# Designing a nanobody against a PqqD family chaperone

The target is a PqqD family peptide modification chaperone from Metabacillus.

Target sequence: MINKKPVLDYLINIKKAGKDTYLIRGRESWVLNDVAEEVCMLATGKNTVGEMSKLISTKFNEKENVVQDDIKDLLLYFERENIIKF

Starting nanobody, numbered sequentially along the chain: DVQLVESGGGLVHPGGSLRLSCAASGRTYSILLIGWFRQAPGKDREFVAAIRWKSDTTYYADSVQGRFTISRDNDKNSVYLQMNSLKPEDTAVYYCAALPWVKVSLKPEDYDYWGRGTQVTVSS

Predicted starting complex, target first:
């Protein structure tokens, strides 16, 4: 997974409402926390999971290996929901 | 992993007030929703109140609406439940719980992280 370059499904719309950020696809919606929002913003098909993990760990001042494990779990959830593709 | 530690429980007379605290530690950046459930003797665990970690969006069970207030202190990674106008039926063990990532739920089975609980007793 670490060398894969995830891309957000093109049918997903990112919508801000107040302080909250949502993913919208038809009648489906998800609410994002700050880390999940950053993952979605970096899921352009141009960043590897490794690069994404480094950028996010720096932004949130966390250990890179911990962030990498968490992001892998989140990306697996997103793949199962067809939110992202590798 | 997220660790949750509750405090502030105790014994109070009907009509009184208590403030519960929940200190979160560990990978708190993963939290989407954090809040409180309670379990009275012989009953299932039930939702009380929750607040989104990123925003001030709050959720309340109907039975506590207008009496309880949930709030957050981001500097201390802590969540508070101010309980006013307490009734004997509010007697329960109160659990802090956290729901990670992207799916809002008020069902206890969807929460991944739990504290050990703090006893609240409302009695004459």
């Amino acid at each position: 997974m670490i060398n894969k370059k995830p891309v957000l499904d093109y049918l997903i719309n990112i919508k801000k409402a107040g302080k909250d950020t949502y993913l919208i696809r038809g009648r489906e919606s998800w609410v994002l926390n700050d880390v999940a929002e950053e993952v979605c913003m970096l899921a352009t098909g141009k960043n590897t999971v490794g690069e994404m993990s480094k950028l996010i760990s720096t932004k949130f001042n966390e250990k890179e290996n911990v962030v990498q494990d968490d992001i892998k779990d989140l990306l697996l959830y997103f793949e199962r929901e067809n939110i992202i593709k590798f | 992993d997220v660790q949750l530690v509750e405090s502030g429980g105790g014994l109070v007379h009907p009509g009184g007030s208590l403030r519960l605290s929940c200190a979160a530690s560990g990978r708190t950046y993963s939290i989407l929703l954090i809040g409180w459930f309670r379990q009275a003797p012989g009953k299932d665990r039930e939702f009380v109140a929750a607040i989104r970690w990123k925003s001030d969006t709050t959720y309340y069970a109907d039975s506590v609406q207008g009496r309880f207030t949930i709030s957050r202190d981001n500097d201390k990674n802590s969540v508070y439940l101010q309980m006013n106008s307490l009734k004997p039926e509010d007697t329960a063990v109160y659990y802090c719980a956290a729901l990670p990532w992207v799916k809002v739920s008020l069902k206890p089975e969807d929460y991944d992280y739990w504290g050990r609980g703090t006893q609240v007793t409302v009695s004459s």

All structures and binding outcomes here are computed predictions, untested by experiment.

## CDR1 and CDR2 at the target's acidic surface

The first variant mutates the nanobody's tyrosine 29 to asparagine and arginine 52 to lysine. Tyr29, in CDR1, lies against target Val35, Glu62 and Asp70, hydrogen bonding to Asp70. Arg52, in CDR2, forms a salt bridge with target Asp20. Grafting both mutations onto the baseline, for now the starting design, is predicted to loosen its grip. No reliable pose emerges, perhaps because asparagine cannot cover the ring's surface.

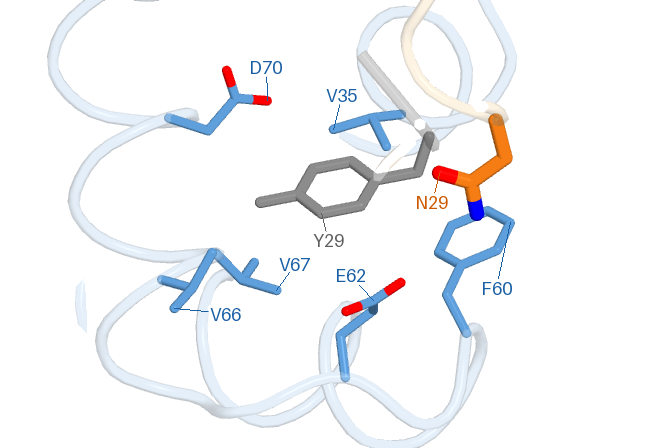
Tyrosine 29 to asparagine near target Val35, Glu62 and Asp70, with the old side chain gray, the new one orange and target residues blue. Dashes in these pictures mark polar contacts in a single prediction; the text goes by what most predictions agree on, which may be fewer bonds.

Next come isoleucine 31 to alanine and leucine 32 to arginine. Both CDR1 residues touch target Asn33, and Leu32 also meets target Val31. The pair is predicted to be unfavorable for binding. The placement becomes uncertain, possibly because a charge suits the valine poorly.

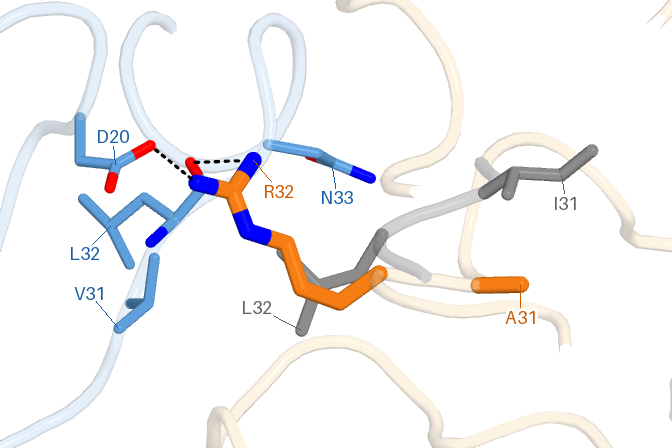
Leucine 32 to arginine and isoleucine 31 to alanine, near target Val31 and Asn33.

Tyrosine 29 to threonine is paired with serine 55 to tyrosine, replacing hydrogen bond partners of target Asp70 and Asp20, respectively. Judged against the baseline, this confers diminished predicted binding. Without a trustworthy pose, we can only suspect lost reach at 29 or crowding at 55.

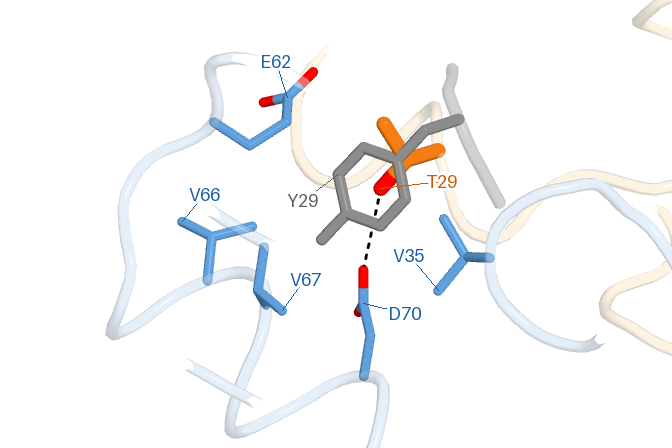
Tyrosine 29 to threonine, near target Val35 and Asp70.

The same two contacts are probed by tyrosine 29 to histidine and serine 55 to aspartate. These appear to impair modelled binding, leaving the pose unresolved. Histidine is shorter than tyrosine, and the new aspartate may repel target Asp20.

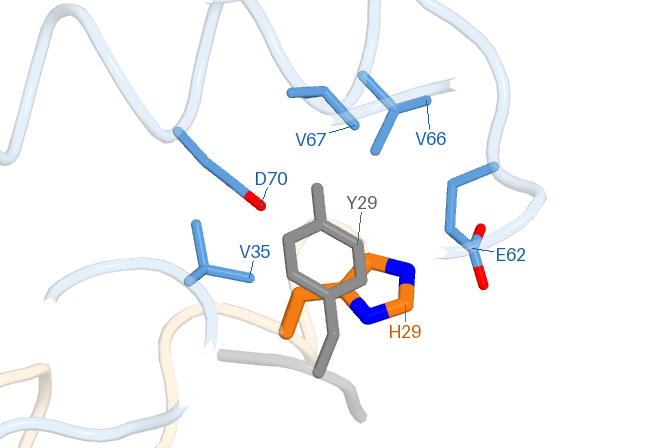
Tyrosine 29 to histidine, near target Glu62 and Asp70.

## CDR3 and its neighbors along the target's strand

Arginine 52 to glutamine alters the partner of target Asp20. It comes with valine 102 to isoleucine, in CDR3, where valine nestles among target Trp30, Leu32, Tyr77 and Phe78. Grafting these onto the baseline leaves its predicted grip about the same, and neither is retained. Gln52 hydrogen bonds to Asp20 and Ile102 keeps valine's contacts, which may explain the tolerance.

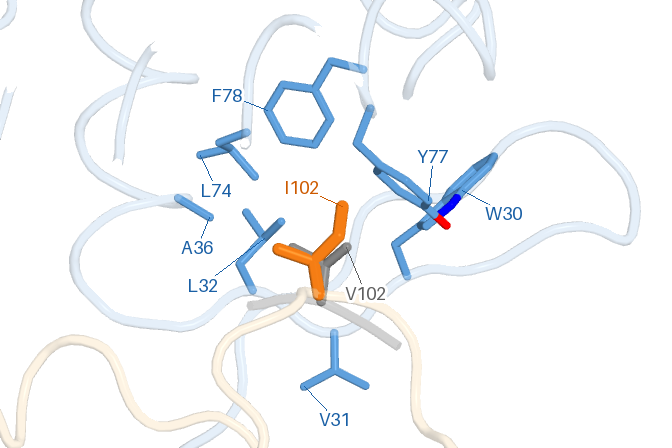
Valine 102 to isoleucine, among target Trp30, Leu32, Tyr77 and Phe78.

The next mutations are serine 30 to arginine and lysine 103 to arginine. Ser30 makes a backbone hydrogen bond with target Asn33, while Lys103 only grazes target Tyr77. The pair is predicted to be highly favorable for binding and becomes the baseline. Arg30 keeps the backbone bond and takes over a salt bridge to target Asp70 from the nanobody's Arg27, which turns to target Glu62. Arg103 hydrogen bonds to Tyr77 and, backbone to backbone, to target Val31. Either arginine could supply the gain.

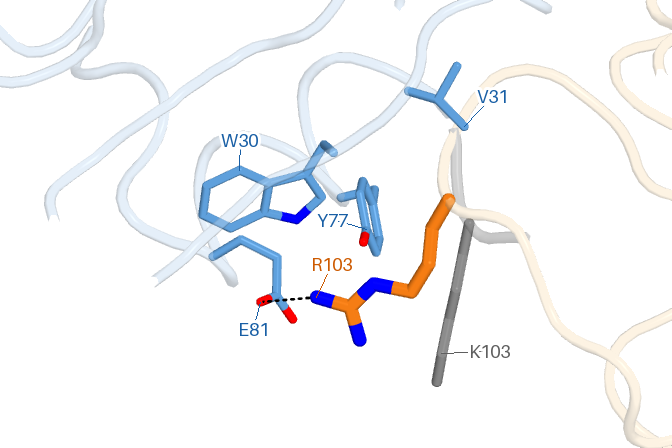
Lysine 103 to arginine, near target Val31 and Tyr77.

Tyrosine 29 to histidine now accompanies arginine 103 to isoleucine, replacing the side chains bonded to target Asp70 and Tyr77. Judged against the new baseline, they confer greatly diminished predicted binding. No dependable pose remains, plausibly because both bonds need long polar side chains.

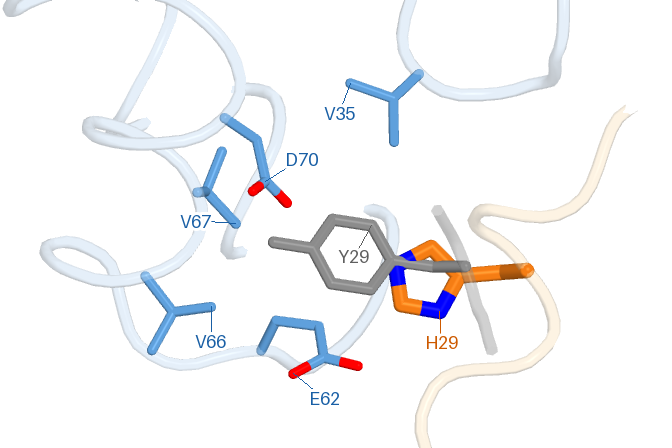
Tyrosine 29 to histidine, near target Val35, Val67 and Asp70.

Tyrosine 29 to threonine and valine 102 to aspartate change the contacts with target Val35 and with target Leu32, Tyr77 and Phe78, respectively. They appear to impair modelled binding severely. The model cannot settle on a pose. Burying a carboxylate among hydrophobic residues would probably add to any cost of removing the tyrosine.

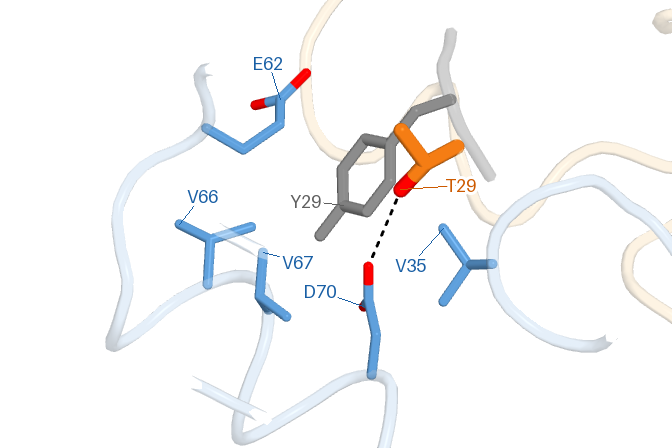
Tyrosine 29 to threonine, near target Val35 and Val67.

## Around target Asp20, Val31 and Asn33

Leucine 32 to phenylalanine changes the residue against target Val31 and Asn33, and serine 55 to asparagine changes a hydrogen bond partner of target Asp20. Grafting them onto the baseline is expected to loosen its grip greatly. The docking is uncertain, and both replacements may be too large.

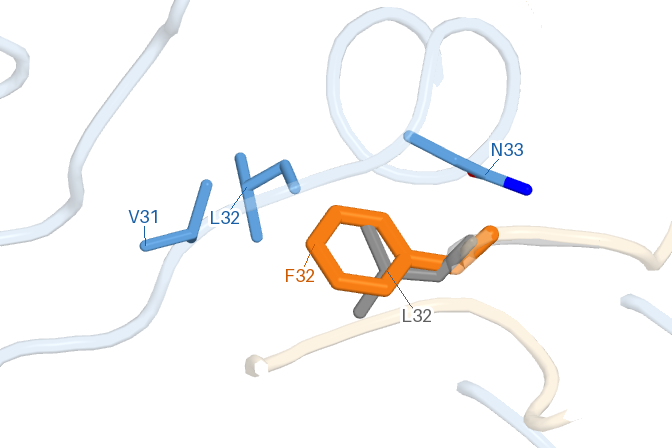
Leucine 32 to phenylalanine, beside target Val31 and Asn33.

Isoleucine 31 to tyrosine comes with arginine 52 to tryptophan. Ile31 has a backbone bond with target Asn33, and Arg52 pairs with target Asp20. The combination is predicted to be very unfavorable for binding. No convincing pose is found, perhaps because two bulky rings crowd the surface.

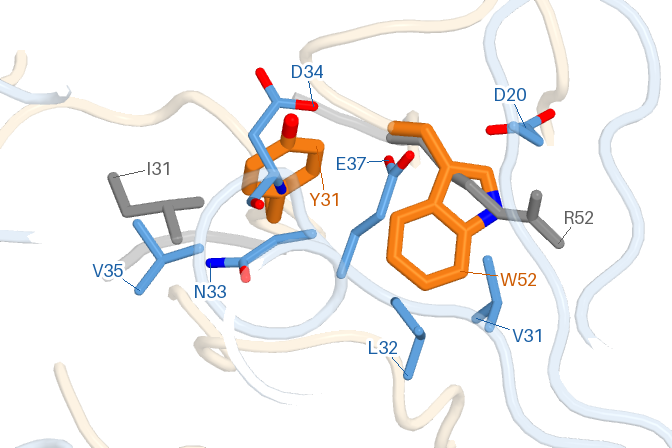
Arginine 52 to tryptophan and isoleucine 31 to tyrosine, laid onto the earlier design's pose near target Asp20, Val31 and Asn33.

Threonine 57 to valine and tryptophan 101 to serine follow. Thr57 hydrogen bonds to target Asp20, while Trp101 rests against target Val35, Asp70 and Leu74. Judged against the baseline, they confer diminished predicted binding. Val57 scarcely reaches Asp20, and Ser101 retains only a backbone bond with target Asn33, although the nanobody's Tyr29 gains backbone bonds to target Asp34 and Val35. The missing hydroxyl or the missing ring could be responsible.

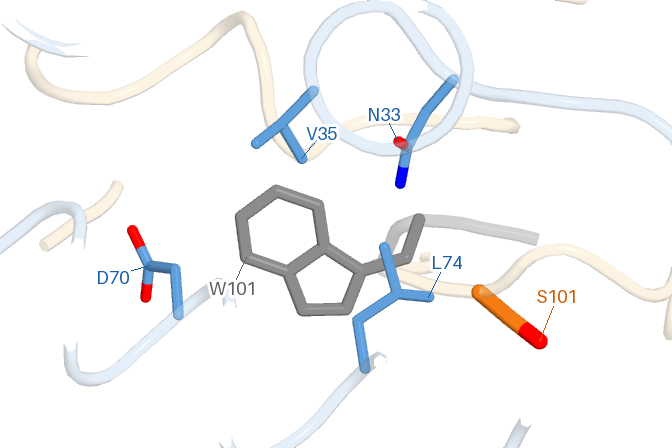
Tryptophan 101 to serine, near target Val35, Asp70 and Leu74.

## The loops facing target Asp34 and Asp70

Tyrosine 29 to isoleucine and arginine 30 to isoleucine replace two polar partners of target Asp70. They appear to impair modelled binding greatly. The pose is undetermined, presumably in part because neither isoleucine side chain can bond to a carboxylate.

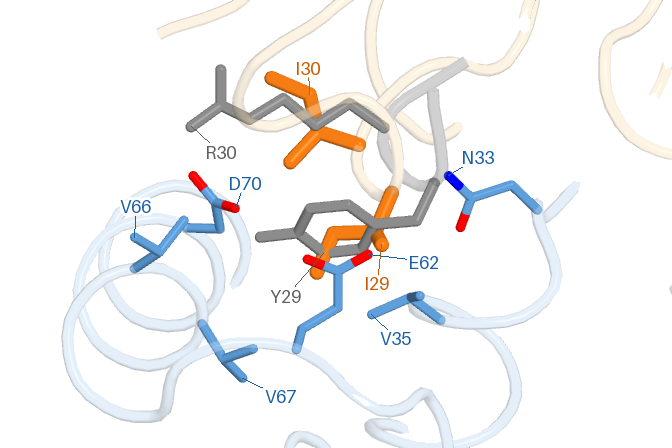
Tyrosine 29 and arginine 30 each mutated to isoleucine, near target Val35 and Asp70.

Tyrosine 29 to lysine and arginine 52 to lysine put amines at the positions facing target Asp70 and Asp20. Grafting these onto the baseline is predicted to loosen its grip sharply. No credible pose results, suggesting that positive charge alone cannot stand in for the original shapes.

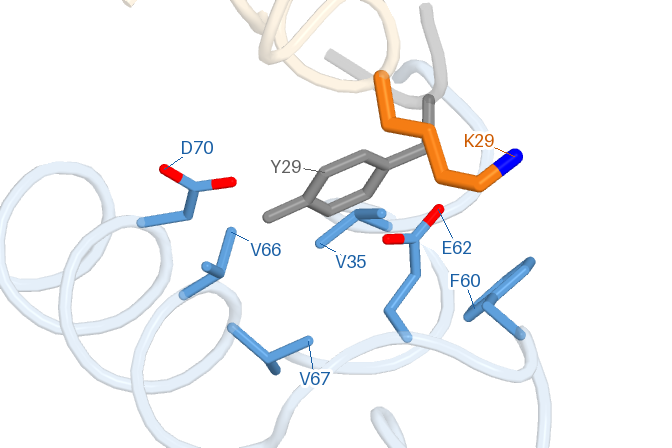
Tyrosine 29 to lysine, near target Val35, Glu62 and Asp70.

Tyrosine 29 to lysine returns with arginine 30 to leucine, again changing both partners of target Asp70. This is predicted to be strongly unfavorable for binding, with no firm placement. A lysine next door probably cannot make up for both the ring and the arginine's salt bridge.

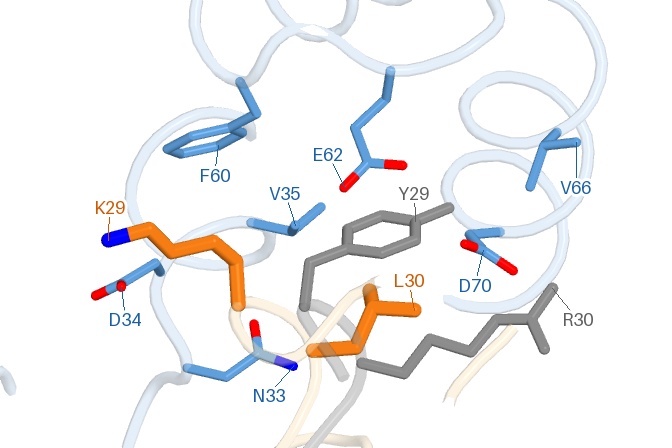
Tyrosine 29 to lysine and arginine 30 to leucine, near target Val35 and Asp70.

Next are lysine 54 to arginine and tryptophan 101 to glycine. In this baseline, Lys54 only brushes target Lys19 and Asp34, while Trp101 covers target Val35, Asp70 and Leu74. Judged against the baseline, the pair confers improved predicted binding and is carried forward. Arg54 forms salt bridges with target Asp34 and Glu37 and bonds to the backbone of target Leu32. Gly101 keeps a backbone bond with target Asn33, and the nanobody's Tyr29 gains the same backbone bonds seen with Ser101. That shared rearrangement points to Arg54 as a likely contributor, though no variant isolates it.

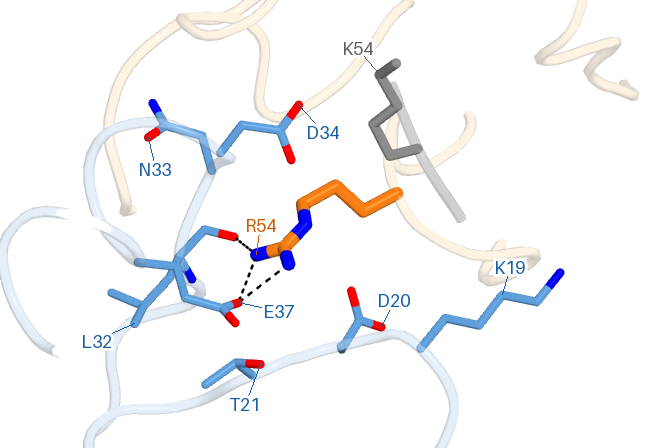
Lysine 54 to arginine, near target Leu32, Asp34 and Glu37.

## The target's strands and adjoining helices

Arginine 52 to asparagine is combined with threonine 57 to asparagine. Arg52 now contacts target Asp20, Tyr22 and Val31, while Thr57 hardly meets Asp20. The mutations appear to impair modelled binding markedly. Asn57 gains a hydrogen bond to Asp20, but Asn52 makes only faint contact. Since glutamine was tolerated earlier, reach may matter more than charge at 52.

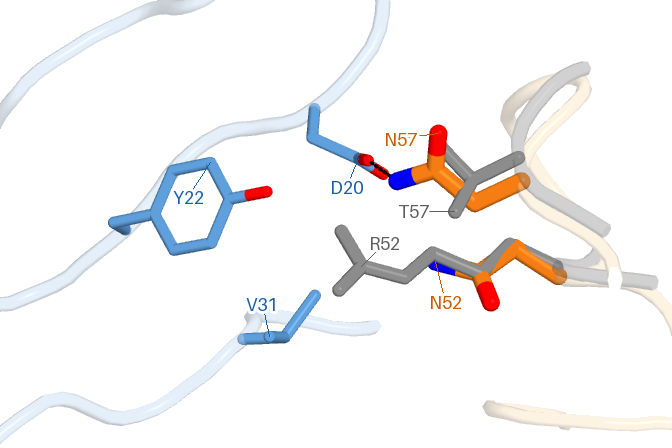
Arginine 52 and threonine 57 each mutated to asparagine, near target Asp20, Tyr22 and Val31.

Leucine 32 to isoleucine accompanies arginine 103 to leucine. The nanobody's Leu32 touches target Val31, and Arg103 now lies along target Trp30 and bonds to the backbone of target Ser29. Grafting both onto the baseline greatly loosens its predicted grip. Ile32 still meets Val31 and Leu103 still meets Trp30, but the Ser29 bond disappears, which may account for part of the loss.

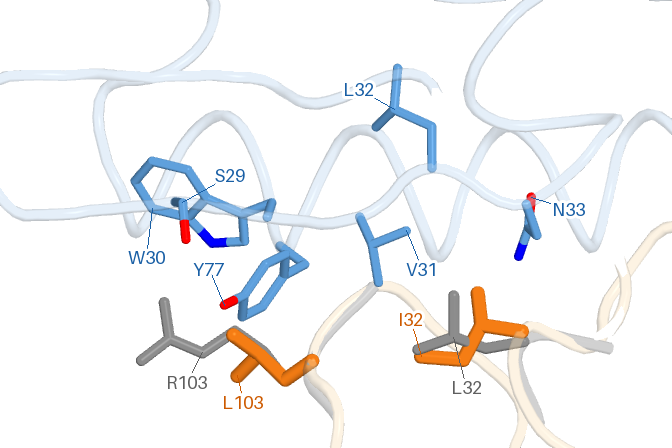
Leucine 32 to isoleucine and arginine 103 to leucine, near target Ser29, Trp30 and Val31.

Arginine 54 to methionine changes the partner of target Asp34 and Glu37, while valine 102 to isoleucine revisits the patch around target Trp30 and Tyr77. The pair is predicted to be highly unfavorable for binding. Met54 still touches target Asn33 and Asp34 but makes no salt bridge or hydrogen bond. Ile102 keeps valine's contacts and adds target Phe78, so position 54 is the likelier cause.

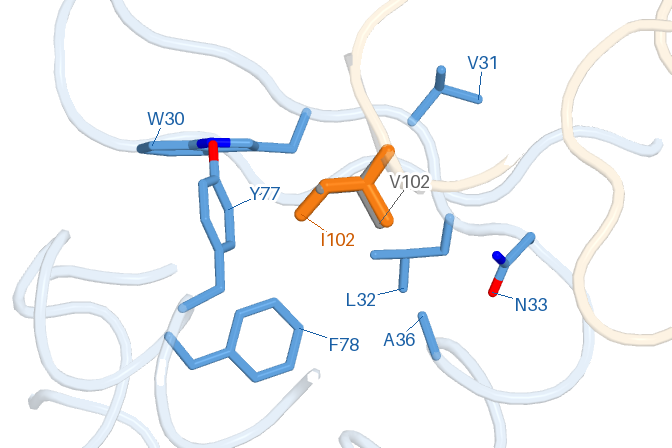
Valine 102 to isoleucine, near target Trp30, Tyr77 and Phe78.

Leucine 32 to methionine and threonine 57 to histidine replace a contact with target Val31 and a marginal one with target Asp20. Judged against the baseline, they confer diminished predicted binding. Both contacts persist, so the local chemistry does not explain the result. Farther away, the nanobody's Arg27 and Tyr29 lose their bonds to target Asp70.

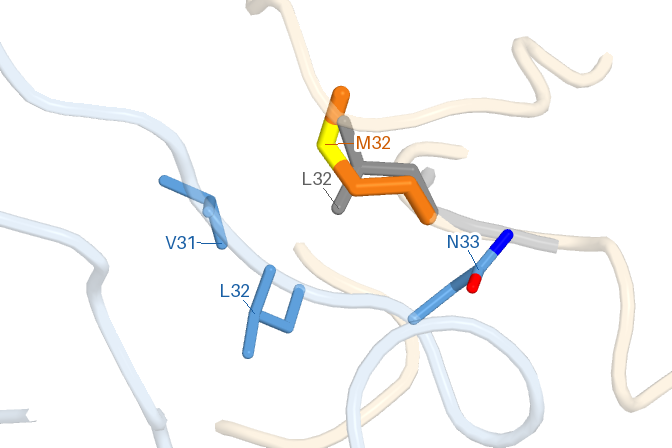
Leucine 32 to methionine, beside target Val31 and Asn33.

## The whole interface

The best design carries serine 30 to arginine, lysine 54 to arginine, tryptophan 101 to glycine and lysine 103 to arginine. Its modelled interface is confident, and it is predicted to bind far better than the start.

Final sequence: DVQLVESGGGLVHPGGSLRLSCAASGRTYRILLIGWFRQAPGKDREFVAAIRWRSDTTYYADSVQGRFTISRDNDKNSVYLQMNSLKPEDTAVYYCAALPGVRVSLKPEDYDYWGRGTQVTVSS

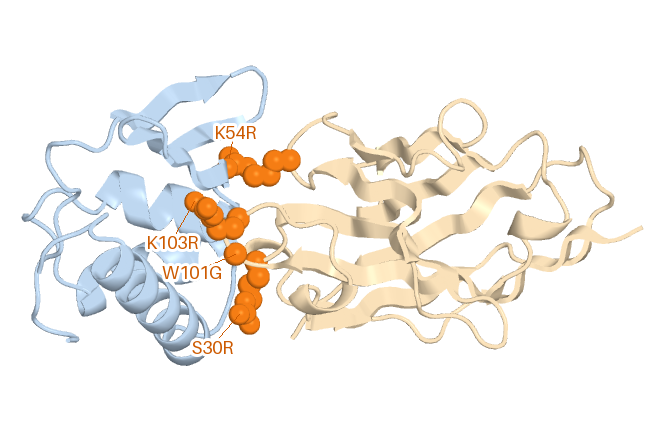
The final complex, with the target pale blue, the nanobody pale orange and side chains that differ from the start as orange spheres.

The predictions favor long, hydrogen-bonding side chains, especially arginine, opposite the target's acidic residues. Nanobody Arg27 and Arg30 meet target Asp70, Arg52 meets Asp20, and Arg54 bridges Asp34 and Glu37. Along the target's strand, they favor leucine at nanobody position 32 against Val31, a small branched hydrophobe at 102 by Trp30 and Tyr77, and arginine at 103 reaching the Ser29 backbone. Position 101 can be glycine, at least alongside Arg54.

They also favor keeping the nanobody's Tyr29, which combines hydrophobic contact with a hydrogen bond to target Asp70. Every variant replacing it lacks a reliable pose. Other changes to avoid include charge at 32 or 102, added bulk at 31 or 55, a short side chain at 52, and nonpolar replacements for the arginines. Because all mutations came in pairs, each of these preferences remains an inference.